Interviewer: What is the starting design, and how does it sit? The target is the addiction module toxin RelE, from a member of the DPANN group, and its sequence, possibly one domain of the protein, is: MAYALELTQTARAKIAALQKKNNVAFVAVGKKVNQVLENPYRFKPLKAPLQGLWRVHIDSSFILLYSIDESRKTVVVQNYAHHDEAYR
The binder is a nanobody, numbered straight along the chain shown, and its starting sequence is: QVQLQESGGGLVQAGGSLTLSCAVSGLTISDYTMGWFRQAPGKEREFVAAISHFFGIRYYTDSVKGRFTISRDNAKNTVFLQMNSLKPEDTAVYYCAALKPGPRTRVFTADDYDYWGQGTQVTVSS

Folding the sequences together gives this model.
Amino acid sequence: MAYALELTQTARAKIAALQKKNNVAFVAVGKKVNQVLENPYRFKPLKAPLQGLWRVHIDSSFILLYSIDESRKTVVVQNYAHHDEAYR
Amino acid sequence: QVQLQESGGGLVQAGGSLTLSCAVSGLTISDYTMGWFRQAPGKEREFVAAISHFFGIRYYTDSVKGRFTISRDNAKNTVFLQMNSLKPEDTAVYYCAALKPGPRTRVFTADDYDYWGQGTQVTVSS
């Protein structure tokens, strides 16, 4: 059984806004999310102080941050943000 | 008040097809993960299929992959389960359910789902 997708309130709000304002970017996020769900360990794990988070690029400017909850077989998207803001 | 109403169940011969529908009122299905579960006599409810909020990611239990297709029509606020190549082991009451999304929910676990329909019987004879 593949991984399920969930999102934090922060990520959900940003992606809902993206869906309304930039459908091309919203579709790109969806395509990358599908790749993450196929194998969430294929992308980059972050190091201290962000241990437990993983990063995937949407384009040159934006990233998705996510965590993997193996107990629920679930990928949780933690944030969608410009790379300059993602690590605050 | 949230209501989920399943329809389309019935008796069908092995190898046949059925389409289940779940008409939803009181919530917007695209904001929820919508799922189908089934319960055979004497067994626990088991996950069959789900379609996620936002991106419409489709999940299937292994025994139905390639035979069942979940879909939704957001304009009609209706979820569908197309069941092809039906087998006697698919015989069960099928339930539509809605899960409010959240970072700690379990998509494949019936106990986490917030709203349930009354169920529709599917019987597959050999």

Designer: It sits on the target with two loops, CDR2 and CDR3. In CDR2, F54 packs on the target's L7, R12, I15 and A16, while F55 fills a greasy pocket formed by L5, I15, F26, V29, G30 and V33. Nearby, I57 packs on L37, and Y59 packs on A4 and hydrogen-bonds to the backbone of L5.

CDR3 brings more polar contacts. The backbone of G102 bonds to the target's E6, and T105 reaches E6 with its side chain and R72 with its backbone. P103 packs on T8 and also bonds to R72 through its backbone. R106 lies against R72, and V107 and F108 cover A4.

Interviewer: What kind of evidence stands behind the comparisons?

Designer: Structures and outcomes alike are computed, the outcomes from scores of the modelled interface; none of it is measured in an experiment.

Interviewer: The first candidate is S52→Y, in CDR2. S52 has no steady contact with the target. What does a large aromatic do there?

Designer: It ranks far worse, so the starting design remains the incumbent. The model no longer settles on a trustworthy pose, which leaves no new contacts to read. A plausible reason is size: tyrosine is much bulkier than serine, and the neighbouring CDR2 residues are already in close contact with the target.

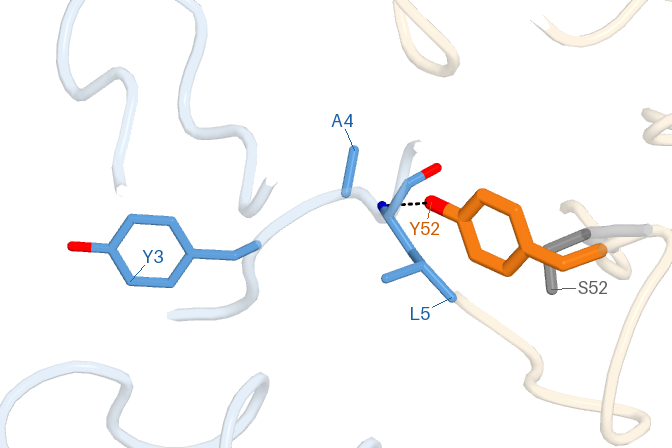
S52→Y in close-up, with the old side chain in gray, the new one in orange and the target's Y3, A4 and L5 in blue. Only one of the repeated predictions is pictured each time, with dashes for its possible hydrogen bonds; the description keeps to bonds found in a majority of the models.

Interviewer: Next, I57→T + G102→Y. One substitution trims the CDR2 residue on L37, and the other puts a ring where a glycine's backbone bonds to E6.

Designer: This pair is predicted to be strongly harmful, and the incumbent stays. Before the change, I57 gives a greasy contact and G102 a backbone hydrogen bond; afterwards neither can be placed with confidence. Threonine is more polar than isoleucine, which may suit L37 less well, but the two changes come together and the blame can't be divided.

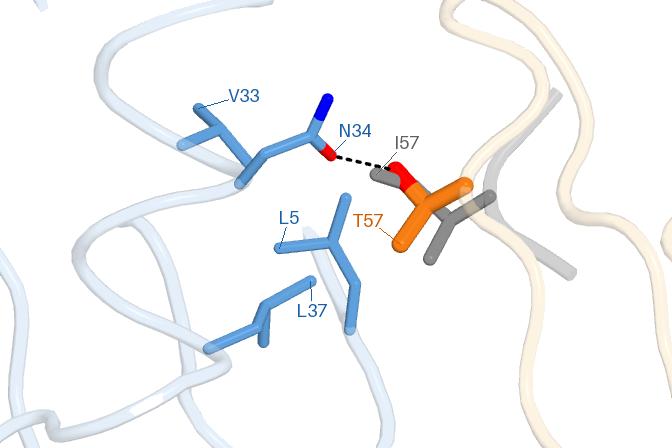
The I57→T part of the pair, shown with the target's L5, V33, N34 and L37.

Interviewer: P101→H + T105→Y moves to CDR3. P101 only grazes E6 and R12, whereas T105 bonds to both E6 and R72.

Designer: The modelled interface deteriorates badly, and the incumbent is unchanged. T105 is the residue with more to lose, since its small hydroxyl side chain reaches E6. Tyrosine also has a hydroxyl, but on a much larger side chain, which may not fit the same space. The pose is too uncertain to confirm that, or to separate the two effects.

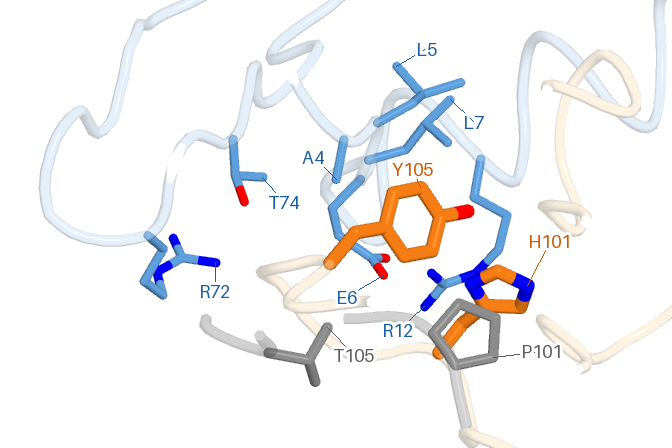
P101→H and T105→Y laid onto the earlier design's pose, near the target's A4, L5, E6, L7, R12, R72 and T74.

Interviewer: Then R106→Y, alone. R106 packs on the target's R72, so two positive charges sit close together. Does taking one away relieve anything?

Designer: No, the candidate ranks worse, though not drastically so, and R106 stays. Charge alone would suggest some relief, yet the prediction goes the other way. With the new tyrosine not reliably placed, the contacts don't explain why.

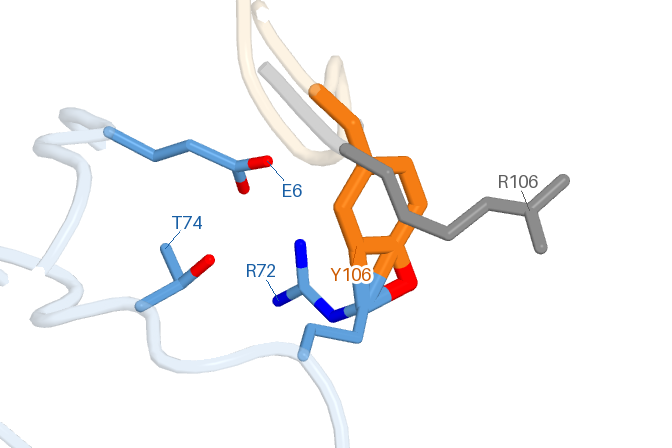
R106→Y in close-up, with the target's E6, R72 and T74.

Interviewer: How about R104→G + T105→S? R104 has only a slight touch on R72, and serine keeps the hydroxyl of threonine.

Designer: It is expected to hurt, by a plain margin, so neither substitution is kept. Serine could in principle still bond to E6, but the model gives no dependable position for either new residue. The loss can't be assigned to the glycine or the serine.

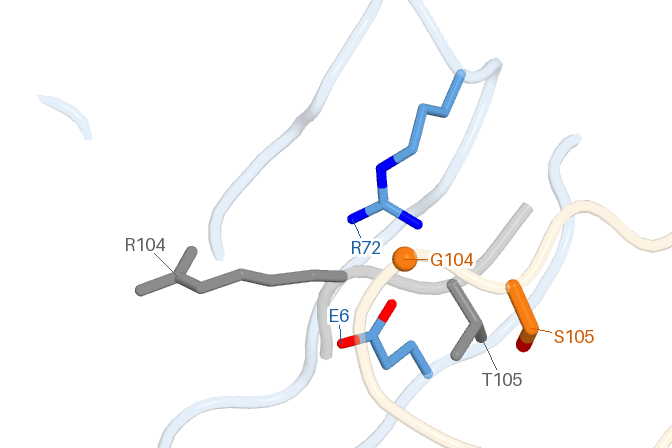
R104→G and T105→S beside the target's E6 and R72.

Interviewer: V107→L + F108→Y works on the end of CDR3, where both residues pack on A4.

Designer: The pair makes little difference: it ranks about level with the incumbent, which is retained. L107 still packs on A4. Y108 moves its packing to M1 and bonds to the backbone of A2, while Y59 also gains contacts with A2 and Y3. Against that, P103 loses its packing on T8. One reading is that the added polar contacts are offset by what is lost.

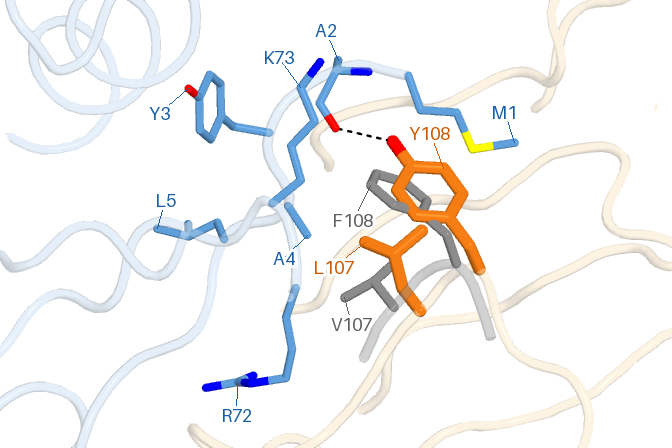
V107→L and F108→Y, drawn with the target's M1, A2, Y3, A4, L5, R72 and K73.

Interviewer: Back to the CDR2 pocket for F55→W, which swaps one aromatic for a larger one.

Designer: The candidate is predicted to bind better and becomes the incumbent, so W55 is carried forward. It packs on the same six residues as F55 did and adds a side-chain hydrogen bond to the backbone of F26. That fits simple chemistry: tryptophan is large and greasy, but its ring also carries an N–H. CDR3 shifts as well, with the backbone of R104 now bonding to E6 while G102 and P103 lose their bonds to the target.

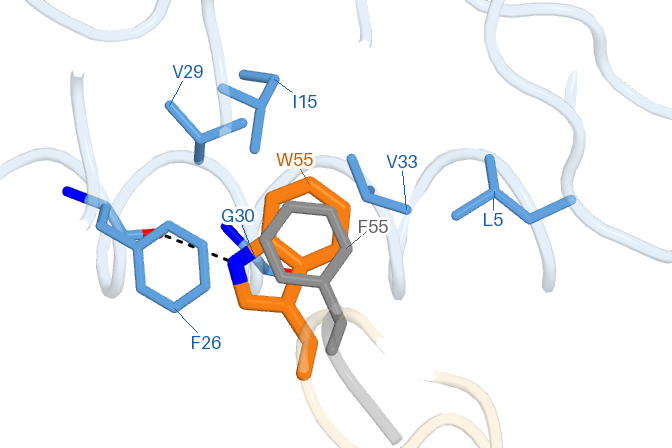
F55→W in the pocket lined by the target's L5, I15, F26, V29, G30 and V33.

Interviewer: On the W55 background, I57→T returns, this time with G102→P. G102 now only brushes L7 and R12.

Designer: That one ranks far worse, and W55 alone remains the incumbent's change from the start. I57 again gives up a greasy side chain that packs on L37, for a more polar one. Proline is also a marked change from glycine. Neither new residue has a dependable pose, so their shares in the loss stay unknown.

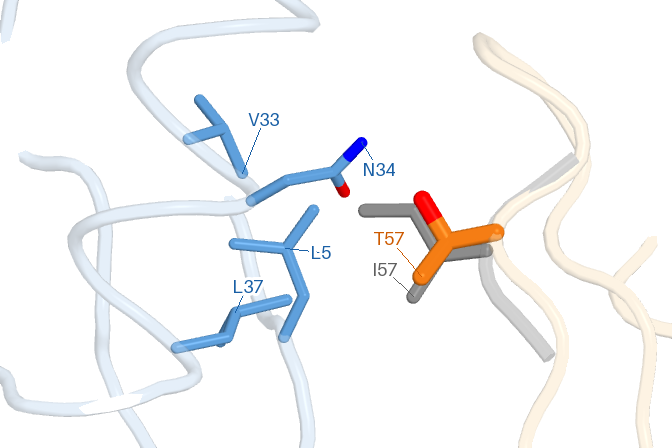
The I57→T part of this pair, near the target's L5, V33, N34 and L37.

Interviewer: F54→L keeps a greasy side chain but drops the ring. F54 currently packs on L7, R12, I15, A16 and F26.

Designer: The modelled interface deteriorates, and F54 is kept. L54 still packs on L7, I15 and F26 but no longer on R12 or A16. The likely reason is that leucine is smaller and has no aromatic face, so it covers less of this surface. The backbone bond from R104 to E6 disappears too.

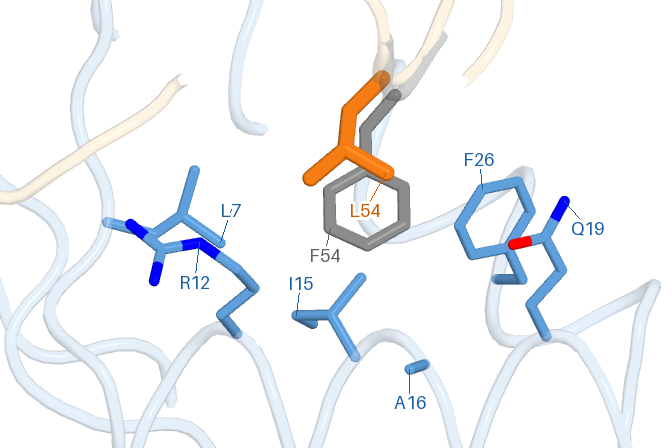
F54→L against the target's L7, R12, I15, A16, Q19 and F26.

Interviewer: R104→A removes a long, charged side chain from CDR3. What follows?

Designer: Hardly anything changes in the ranking, so the incumbent keeps R104. The arginine's bond to E6 comes from its backbone, and even that fades to a slight touch with alanine. R106 meanwhile comes close to R72, like charge facing like charge. Since the overall effect is near zero, the charged side chain of R104 seems to contribute little here.

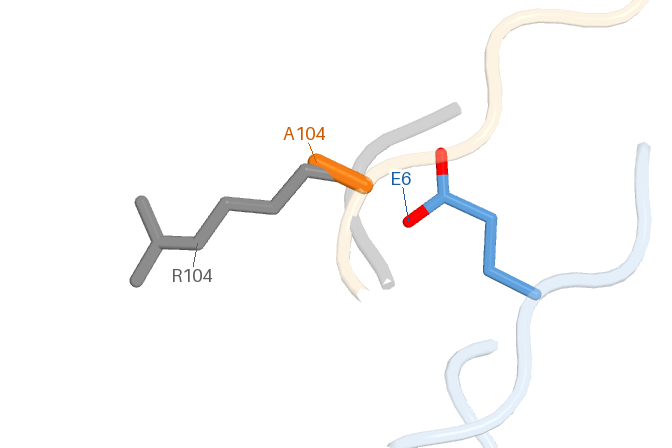
R104→A in close-up, with the target's E6.

Interviewer: W55→F + R58→T puts the original phenylalanine back in the pocket and changes a neighbour that has no steady contact.

Designer: It ranks worse, and W55 stays. F55 packs on the same six residues but lacks the bond to the backbone of F26, and F47 in the framework lets go of M1. G102, P103 and T105 recover polar contacts with E6 and R72, yet that doesn't make up the difference. R58 touches nothing steadily before or after, so the result agrees with the earlier gain from W55 without proving that W55 is the whole cause.

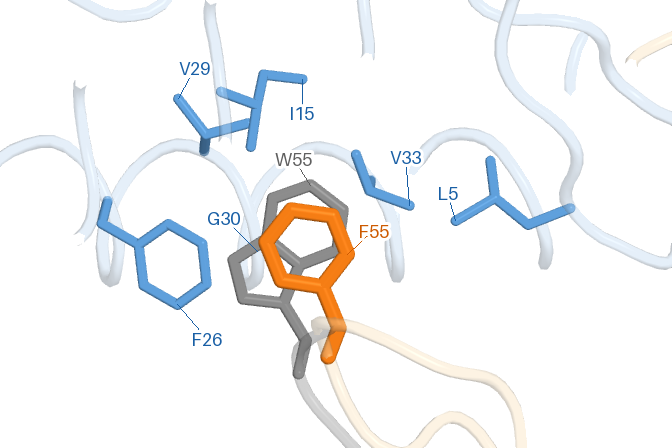
The W55→F part of the pair, with the target's L5, I15, F26, V29, G30 and V33.

Interviewer: W55→D + Y59→D puts two acidic side chains in CDR2, one in the greasy pocket and one beside A4 and L5.

Designer: The prediction is a heavy loss, and the incumbent holds. W55 and Y59 together supply broad aromatic packing and two bonds to the target's backbone. Aspartate is small and negatively charged, a poor match for greasy surroundings, which probably accounts for much of the damage. How much belongs to each position is not shown.

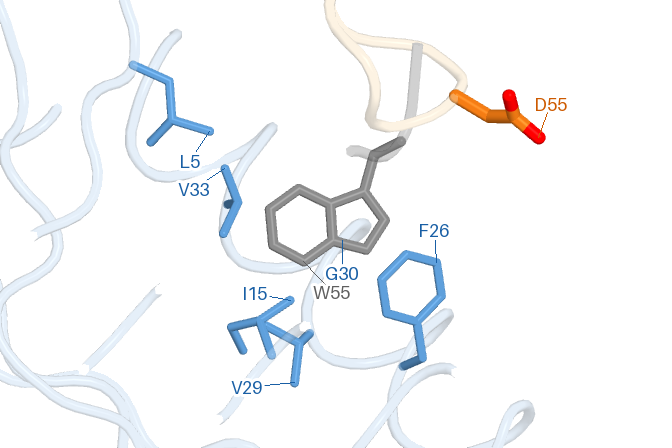
W55→D laid onto the earlier design's pose, with the target's L5, I15, F26, V29, G30 and V33.

Interviewer: G102→T + T105→S returns to CDR3. In the incumbent, G102 and T105 both make only slight contacts.

Designer: It ranks far better, so T102 and S105 join W55 in the new incumbent. The backbone of T102 bonds to E6. S105 bonds to E6 with its side chain and to R72 with its backbone. P103 regains its packing on T8 and its backbone bond to R72, and adds packing on L7; only R104's bond to E6 is lost. The small hydroxyl of serine seems to suit E6, but the two substitutions share the credit.

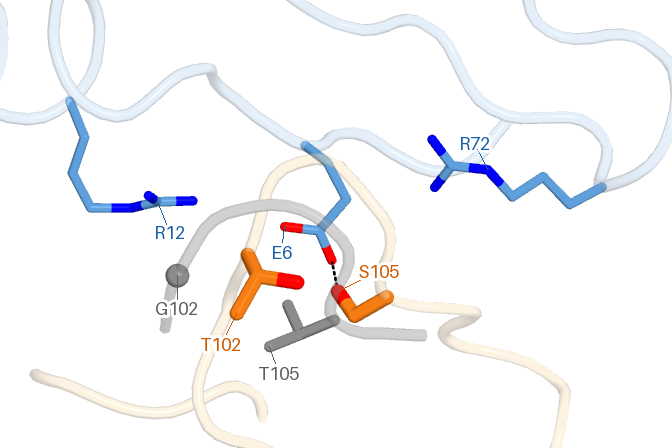
G102→T and T105→S, shown with the target's E6, R12 and R72.

Interviewer: T33→D is in CDR1, away from any steady contact. Does an added negative charge matter there?

Designer: Very much, by the prediction: the candidate is expected to be far worse, and T33 remains. There is no contact to lose, and the new pose can't be trusted, so the contacts don't explain the result. The new charge may disturb the binder itself, but that is only a guess.

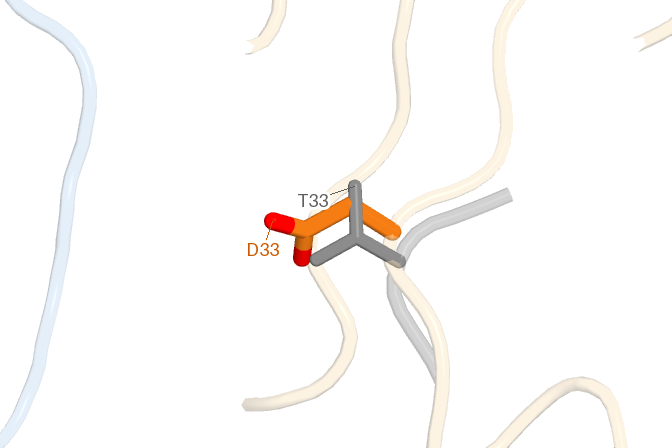
T33→D in close-up; no target residue lies close enough to be drawn.

Interviewer: S52→Y comes up again, now on the incumbent with W55, T102 and S105. Does the new setting change the answer?

Designer: No, it still ranks far worse, and S52 stays. This time the new residue can be seen: Y52 packs on L5 and L7. But I57 loses its packing on L5, and S105 loses its bond to E6. The bulk of the tyrosine probably displaces contacts worth more than those it brings.

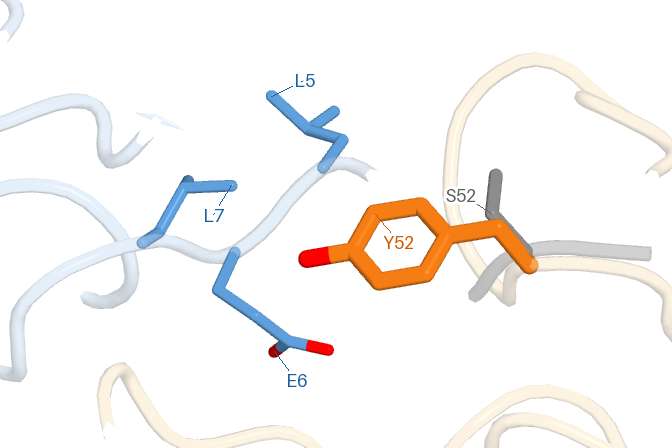
S52→Y on the later incumbent, beside the target's L5, E6 and L7.

Interviewer: And P103→A + R104→A, two alanines side by side in CDR3?

Designer: The modelled interface improves, and both alanines are carried forward. A103 keeps its packing on T8 and its backbone bond to R72. It gives up side-chain packing on L7 but forms a backbone-to-backbone bond with that residue. A104 turns a slight touch on R72 into a backbone bond. Proline lacks the backbone N–H that alanine has, which may be part of the reason. R104→A made little difference alone on an earlier incumbent, but that doesn't settle how the credit divides here.

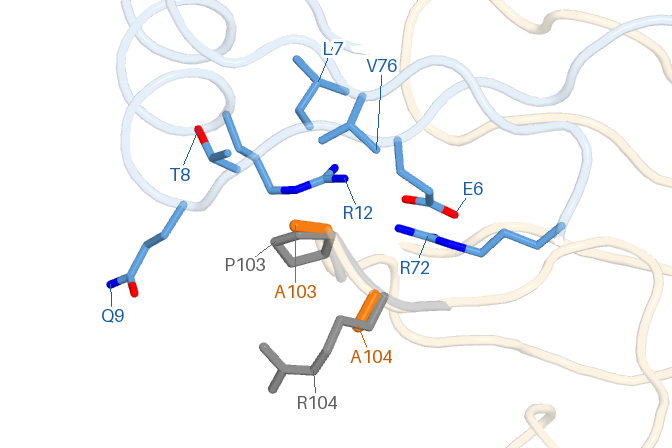
P103→A and R104→A, with the target's E6, L7, T8, Q9, R12, R72 and V76.

Interviewer: Which design stands at the end, and how does it differ from the start?

Designer: The last incumbent is the overall best, and it ranks far better than the start. It carries F55→W, G102→T, P103→A, R104→A and T105→S, and its modelled pose is a confident one. Whether it binds in reality is unknown. Its sequence is: QVQLQESGGGLVQAGGSLTLSCAVSGLTISDYTMGWFRQAPGKEREFVAAISHFWGIRYYTDSVKGRFTISRDNAKNTVFLQMNSLKPEDTAVYYCAALKPTAASRVFTADDYDYWGQGTQVTVSS

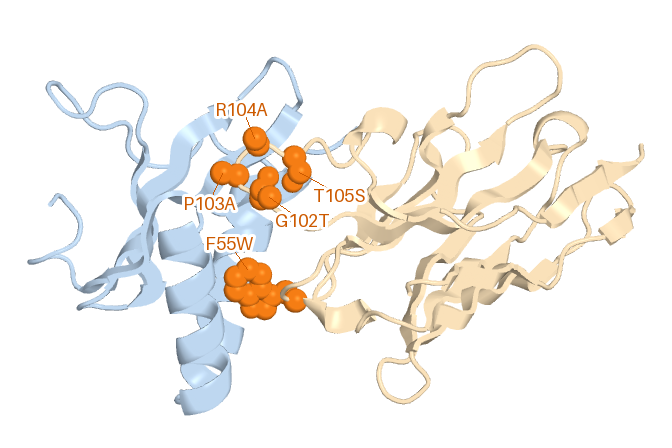
The whole final complex, with the target in pale blue, the binder in pale orange and the side chains that differ from the start as orange spheres.

Interviewer: So what does this target want from a binder?

Designer: The predictions favor large aromatics in the middle of CDR2. Position 55 wants tryptophan, which fills the pocket between L5 and V33 and bonds to the backbone of F26; phenylalanine packs there too but ranks lower. Position 54 wants phenylalanine rather than leucine. Y59 is worth keeping for its contacts with A4 and L5, though it is tested only alongside a change at 55. The same caution covers I57: both candidates with threonine there rank far worse, but each also changes G102.

In CDR3, the predictions favor small residues whose backbones can bond to the target's strand and to R72. Serine at 105 does well beside T102 but not beside G104, so its neighbours matter. Alanines at 103 and 104 work as a pair, and R106 is better left alone. Positions 107 and 108 tolerate a modest change made together.

What to avoid is bulk at position 52, which ranks far worse on two backgrounds, and acidic side chains in the greasy part of CDR2. A negative charge at T33 is also predicted to be harmful, for reasons the contacts don't reveal.